The target is RsfS, the bacterial ribosomal silencing factor, and the binder is a 63-residue helical miniprotein. The site spans a face of the target's sheet, the adjoining loops and a helical stretch near its C-terminus.

Target sequence: MSFSYQIAKKASKLAFSKKAEDILIIEIKDLTSISDYFVICTANSAIHAKTIYETILDGFISEEKPYRTEGLNNSSWIIMDYVNVVIHIFQEKERNYYSIERLWDDGNFEKFKNVE

Starting binder sequence: MELLEEYEEKIEKVKDPPVRGFMEQVLYRFKKKIKEAKSEEEKEALKEDFRRIMRRIEKFYLE

This is the structural model for those sequences.
Amino acid sequence: MSFSYQIAKKASKLAFSKKAEDILIIEIKDLTSISDYFVICTANSAIHAKTIYETILDGFISEEKPYRTEGLNNSSWIIMDYVNVVIHIFQEKERNYYSIERLWDDGNFEKFKNVE
Amino acid sequence: MELLEEYEEKIEKVKDPPVRGFMEQVLYRFKKKIKEAKSEEEKEALKEDFRRIMRRIEKFYLE
């Protein structure tokens, strides 16, 4: 299990702990040099999206802060750039509208399941 | 004017703020990787990857 994958799984578990829905890990490292993984999840409101964001931020605080964060103002699509892993938090309407997983449909998809 | 500067100008004109933010994140990532590349062959491969990815994003969200 690669270090980048462990980071993607940790982010997914943190999102799950705050009831994020439709958590998806997309492996893109063989397609492009942007990153190794995208982690994509769905919130039911701006407040819920911010809660997920804060939980992930706090879970990585001892390792490092995100290199870049986008979309916090209205929280419809929050992007947290951890270099080899990029986390995308969408509200439900925006998840469906932007359909970012379809942009990367040639990647390796994993639906996150919390088995613990 | 290089490929990256061309996209800086294109991104500023993107009207949808979430798509603009996503494209800015992608541009930033490739700028860093190209700056750190150790050979001209690596830089050219990164530029080609950047062009391919940005065209994919443009077709999906802007066209």

All structures and outcomes here are computed, with no laboratory measurement. Each variant mutates the incumbent, the best binder so far, and is compared with it.

The first variant combines D16N, K33Q and F60L. Binder Asp16 hydrogen-bonds to target Tyr98, Lys33 touches target Ser33, and Phe60 rests on target Arg102 and Leu103. It is predicted to bind more weakly and is dropped. Asn16 and Leu60 keep their partners and Gln33 adds hydrogen bonds to Ser33, so the contacts do not explain the loss.

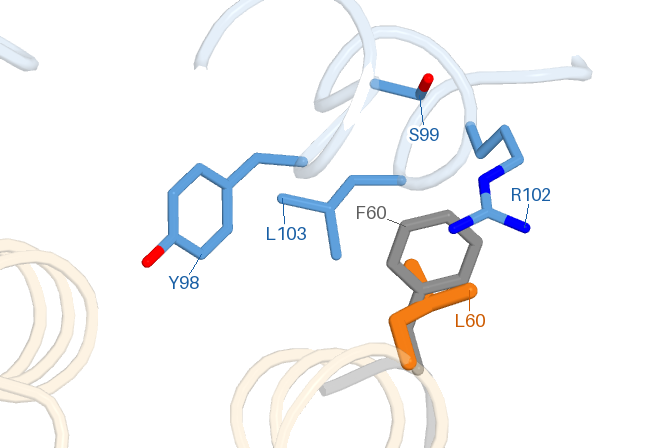
F60L beside target Arg102 and Leu103, with the old side chain gray, the new one orange and target residues blue. Dashes in these pictures mark polar contacts in a single prediction; only those that persist from model to model count as bonds in the text.

P18W replaces a proline in the binder's second helix that lies against target Trp77 and Tyr98. Predicted binding is weaker, and the proline stays. Tryptophan keeps both partners and reaches target Asn74 and Ser76, but binder Ile53 leaves target Ile34, suggesting that the large ring shifts the binder.

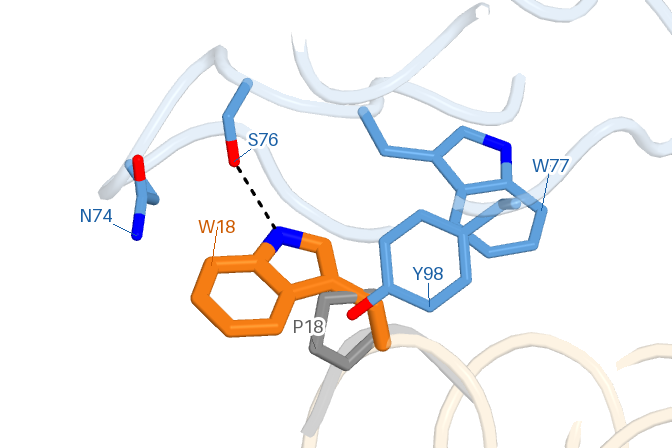
P18W with target Asn74, Ser76, Trp77 and Tyr98.

F60L alone shrinks the third-helix residue covering target Arg102 and Leu103. Predicted binding is essentially unchanged, and the incumbent stands. Leucine covers the same pair, so a ring seems unnecessary, and the first variant's loss probably involves its other mutations.

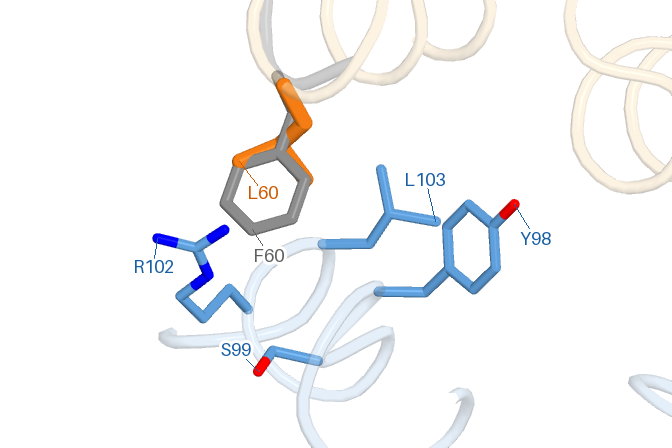
F60L with target Tyr98, Ser99, Arg102 and Leu103.

Q25H, K32P and F60W come together. Binder Gln25 and Lys32 hydrogen-bond to target Asp81 and Tyr67, respectively, while Phe60 covers Arg102 and Leu103. This variant is predicted to bind more weakly and is discarded. His25 retains the bond and Trp60 the packing, but Pro32 only grazes Tyr67. Proline may distort the helix, though its effect is not isolated.

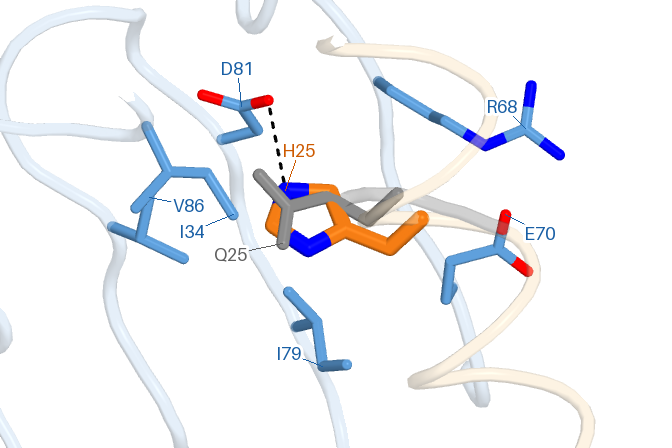
Q25H with target Ile79, Asp81 and Val86.

P18N changes the proline next to target Trp77 and Tyr98. The variant is predicted to bind more tightly and becomes the incumbent. Asparagine preserves that packing and hydrogen-bonds to target Ser76 and Tyr98. A compact amide appears to suit this partly polar edge.

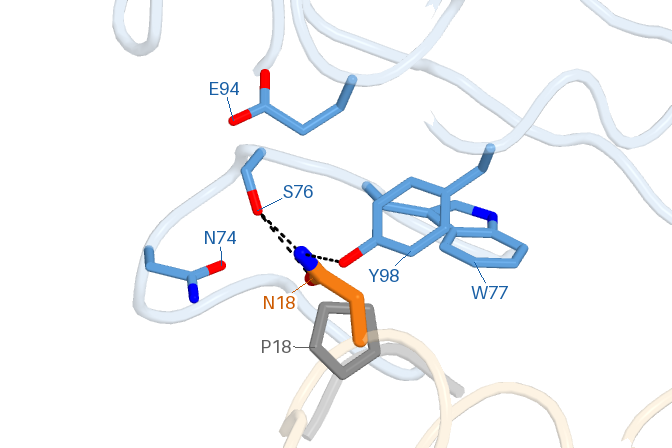
P18N with target Ser76, Trp77 and Tyr98.

The next variant pairs E24R with I53V. In the incumbent, Glu24 forms a salt bridge with target Arg68, and Ile53 contacts target Trp104. Predicted binding tightens, and both mutations are carried forward. Arg24 pairs with target Glu70, a like charge near Glu24 in the starting design, while Val53 touches both Ile34 and Trp104. Better charge matching or a better hydrophobic fit could be responsible.

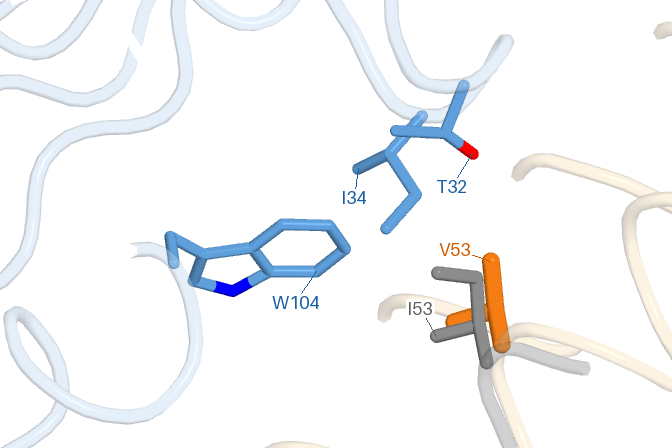
I53V with target Thr32, Ile34 and Trp104.

F22H and I57V follow. Binder Phe22 sits among target Phe38, Trp77, Ile79, His88, Ile100 and Leu103, whereas Ile57 only brushes Leu103. The pair is predicted to bind more weakly and is not kept. His22 retains only Trp77, and Val57 remains marginal. A polar ring plausibly suits this largely hydrophobic pocket poorly, although I57V may contribute.

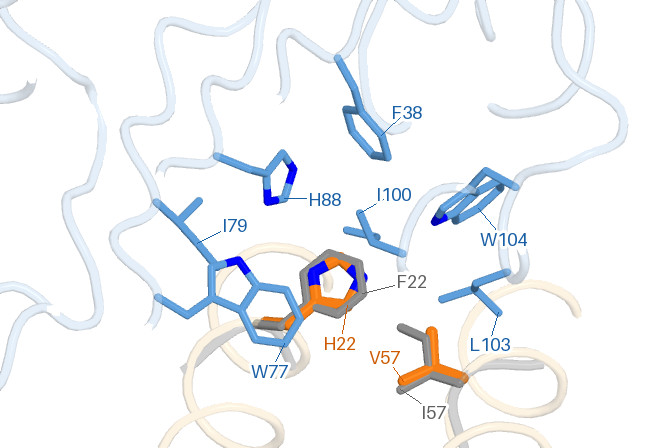
F22H and I57V with target Phe38, Trp77, Ile79 and Leu103.

F30M replaces a binder ring lying on target Ser33 and Ile34. Predicted binding stays about level, so Phe30 remains. Methionine hardly reaches either residue, which suggests that this contact contributes little.

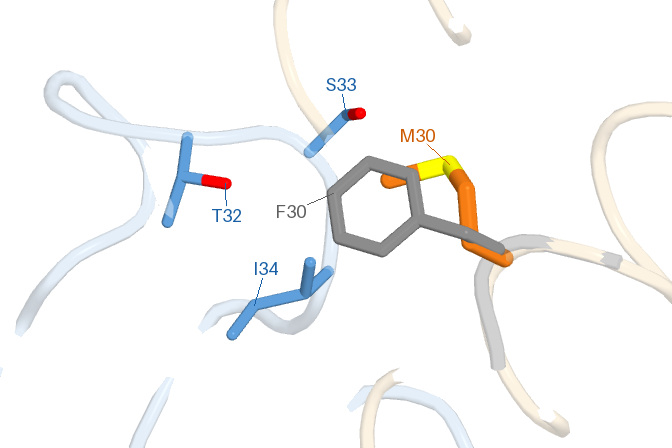
F30M with target Thr32, Ser33 and Ile34.

L46M alters a third-helix residue that skims target Ser33. The prediction shows no real change, and the mutation is not adopted. Met46 makes no lasting target contact, consistent with a peripheral position.

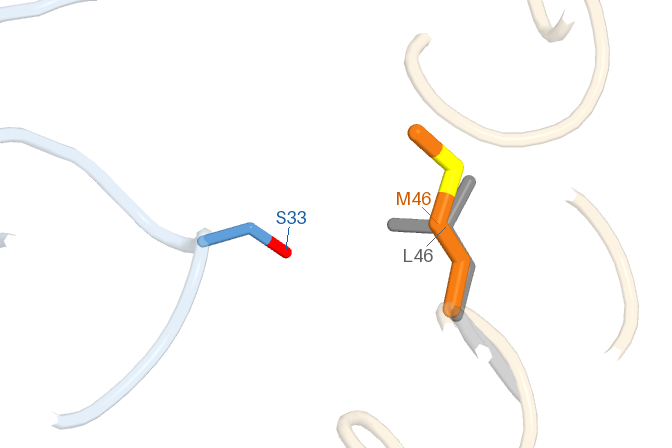
L46M near target Ser33.

R24Y, F30N and V53L are tested together. Binder Arg24 pairs with target Glu70, Phe30 lies on Ser33 and Ile34, and Val53 contacts Ile34 and Trp104. The combination is predicted to bind more weakly, leaving the incumbent in place. Leu53 keeps its partners, but Tyr24 and Asn30 scarcely meet the target. The lost salt bridge is one plausible cause.

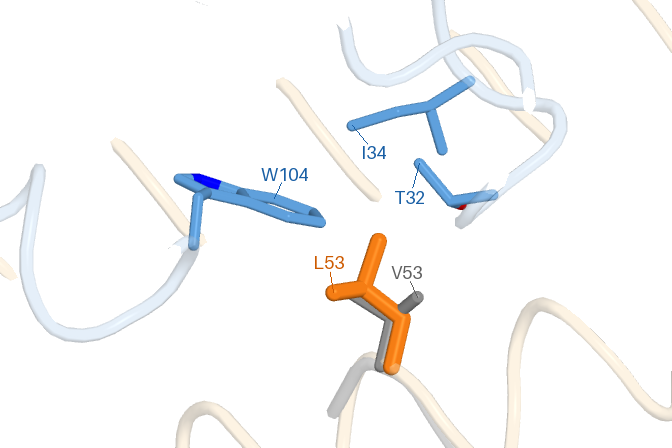
V53L with target Thr32, Ile34 and Trp104.

N18T and K32I change the asparagine hydrogen-bonded to target Tyr98 and the lysine resting on target Tyr67. Predicted binding is far weaker, and neither is retained. Thr18 still touches Trp77 and Tyr98 but loses the hydrogen bond, and Ile32 nearly leaves Tyr67. Both side chains branch close to the backbone, which may also strain the helix.

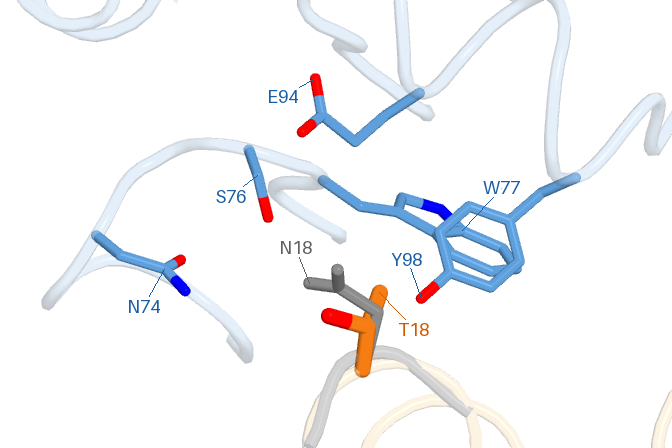
N18T with target Ser76, Trp77 and Tyr98.

Another variant carries Q25R, R29F and Y61E. Binder Gln25 hydrogen-bonds to target Asp81, Arg29 forms a salt bridge with it, and Tyr61 contacts target Trp77, Tyr98 and Leu103. It is predicted to bind far more weakly and is rejected. Arg25 takes over the salt bridge, Phe29 lies on target Ser33 and Ile34, and Glu61 has no stable partner. Losing the tyrosine's packing is probably costly, and the relocated arginine may be an imperfect substitute.

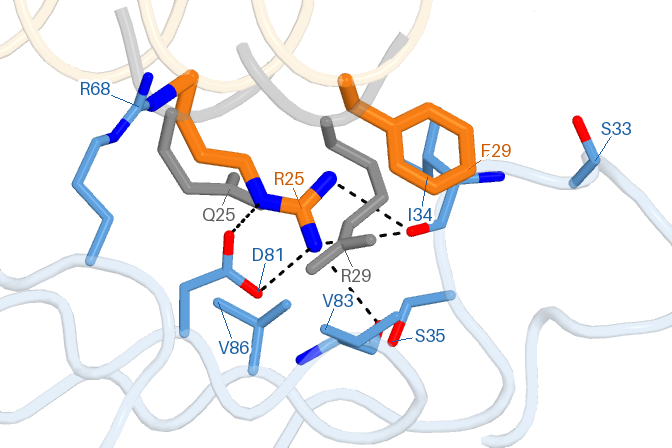
Q25R and R29F with target Ser33, Ile34, Asp81 and Val83.

P17E, Q25Y and K32S are introduced together. Binder Pro17 has no steady partner, Gln25 contacts target Ile79, Asp81 and Val86, and Lys32 rests on Tyr67. This variant is predicted to bind more tightly and takes over as incumbent. Glu17 hydrogen-bonds to target Asn74, and Ser32 still touches Tyr67. Tyr25 gives up the Asp81 hydrogen bond but extends its packing to target Ile34 and Phe38. Fuller coverage of that hydrophobic surface may help, though the credit cannot be divided.

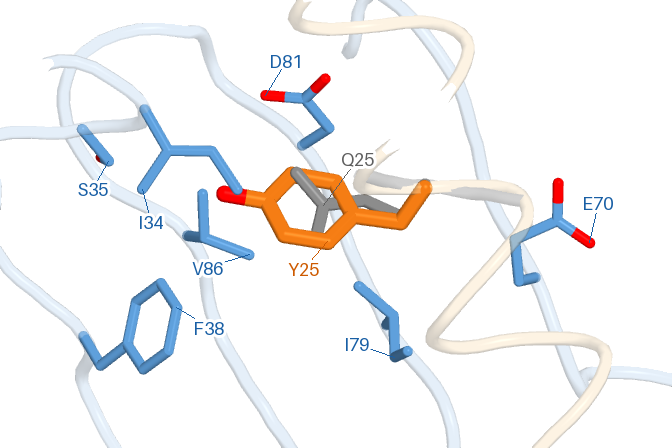
Q25Y with target Ile34, Phe38, Ile79, Asp81 and Val86.

L46D, R52L and R56N all lie in the third helix. Leu46 skims target Ser33, Arg52 hydrogen-bonds to the target backbone at Leu31, and Arg56 engages target Leu103, Trp104 and Asp106. Predicted binding is about the same, and the incumbent stays. Asp46 remains peripheral, while Leu52 and Asn56 lose the arginines' polar bonds. Those bonds may add little because water competes for them.

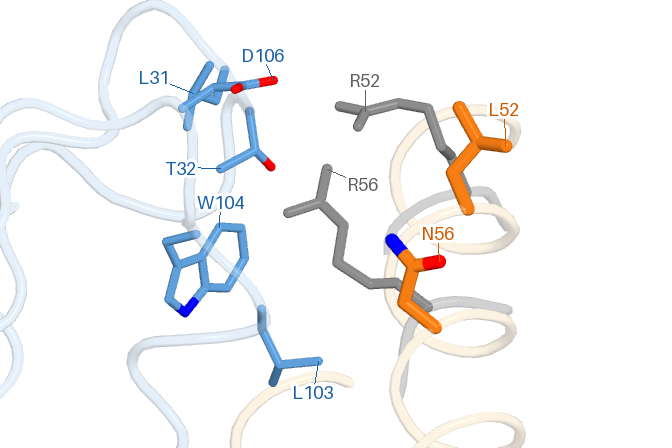
R52L and R56N with target Leu31, Leu103, Trp104 and Asp106.

N18D, Y28F and V53A alter binder residues touching target Trp77 and Tyr98, Arg68, and Trp104, respectively. The result is predicted to bind far more weakly and is set aside. Asp18 hydrogen-bonds to target Ser76 and Tyr98, Phe28 keeps Arg68, and Ala53 trades Trp104 for Ile34. A negative charge near target Glu94, or a gap beside Trp104, could account for the decline.

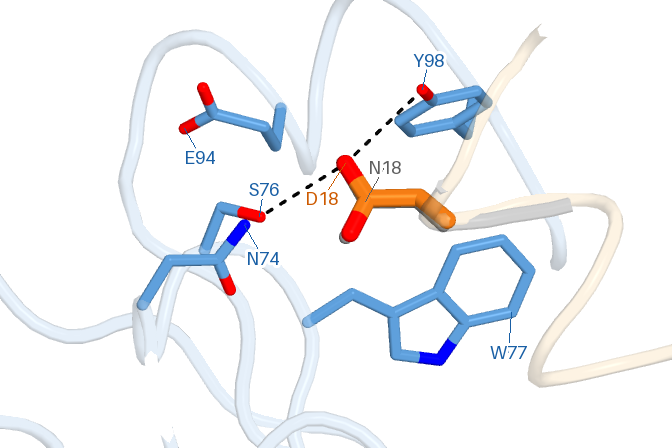
N18D with target Ser76, Trp77, Glu94 and Tyr98.

I57F enlarges a binder residue that only brushes target Leu103. Far weaker binding is predicted, so isoleucine stays. Phe57 now presses against Leu103, while binder Phe22 loses target Ile100 and Leu103. The added bulk probably crowds the space between the binder's helices and disturbs their fit.

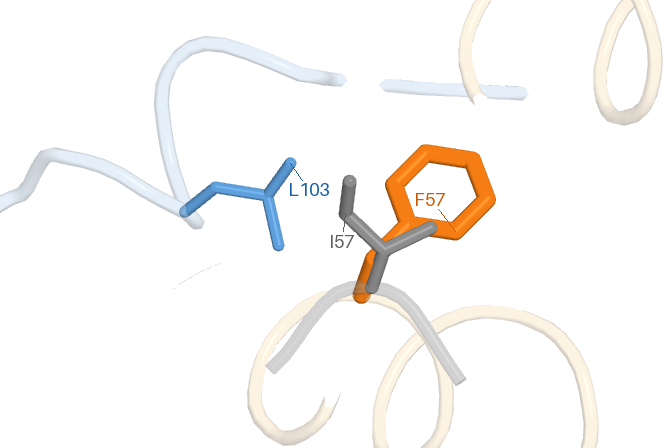
I57F beside target Leu103.

F22V, S32F and R56K change the ring in the target's hydrophobic pocket, the serine on target Tyr67 and the arginine paired with target Asp106. Predicted binding is comparable, and the incumbent is retained. Val22 contacts only Trp77 and Ile79, Phe32 rests on Tyr67, and Lys56 keeps Leu103 and Trp104 without the salt bridge. Unless the other mutations compensate, nonpolar character may matter more than size at position 22.

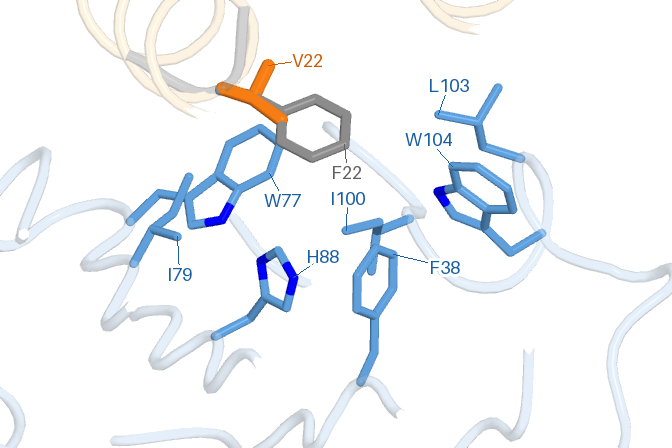
F22V with target Phe38, Trp77, Ile79 and Leu103.

The best design carries P17E, P18N, E24R, Q25Y, K32S and I53V. It is predicted to bind far more tightly than the starting design, with a confidently modelled interface.

Final binder sequence: MELLEEYEEKIEKVKDENVRGFMRYVLYRFKSKIKEAKSEEEKEALKEDFRRVMRRIEKFYLE

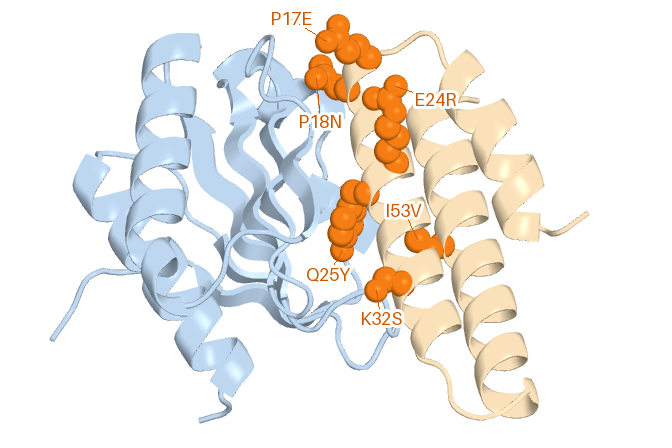
The final complex, with the target pale blue, the binder pale orange and side chains that differ from the start as orange spheres.

The predictions favor a binder that covers the target's hydrophobic surface around Ile34, Phe38, Trp77, Ile79, Tyr98, Leu103 and Trp104. On the binder, that means a nonpolar residue at 22, tyrosines at 25 and 61, and valine at 53. Around this center, they favor asparagine at 18 bonding to target Tyr98, glutamate at 17 reaching target Asn74, and arginines at 24 and 29 facing target Glu70 and Asp81. Only the preference for asparagine rests on an isolated gain; the others are inferred from combined mutations.

Binder positions 30, 46, 52, 56 and 60 appear more tolerant. The predictions disfavor tryptophan at 18 and phenylalanine at 57 and, less certainly, histidine at 22, proline at 32, threonine or aspartate at 18, alanine at 53 and glutamate at 61. Bulk that adds a contact is not favored where it unsettles the rest of the modelled interface.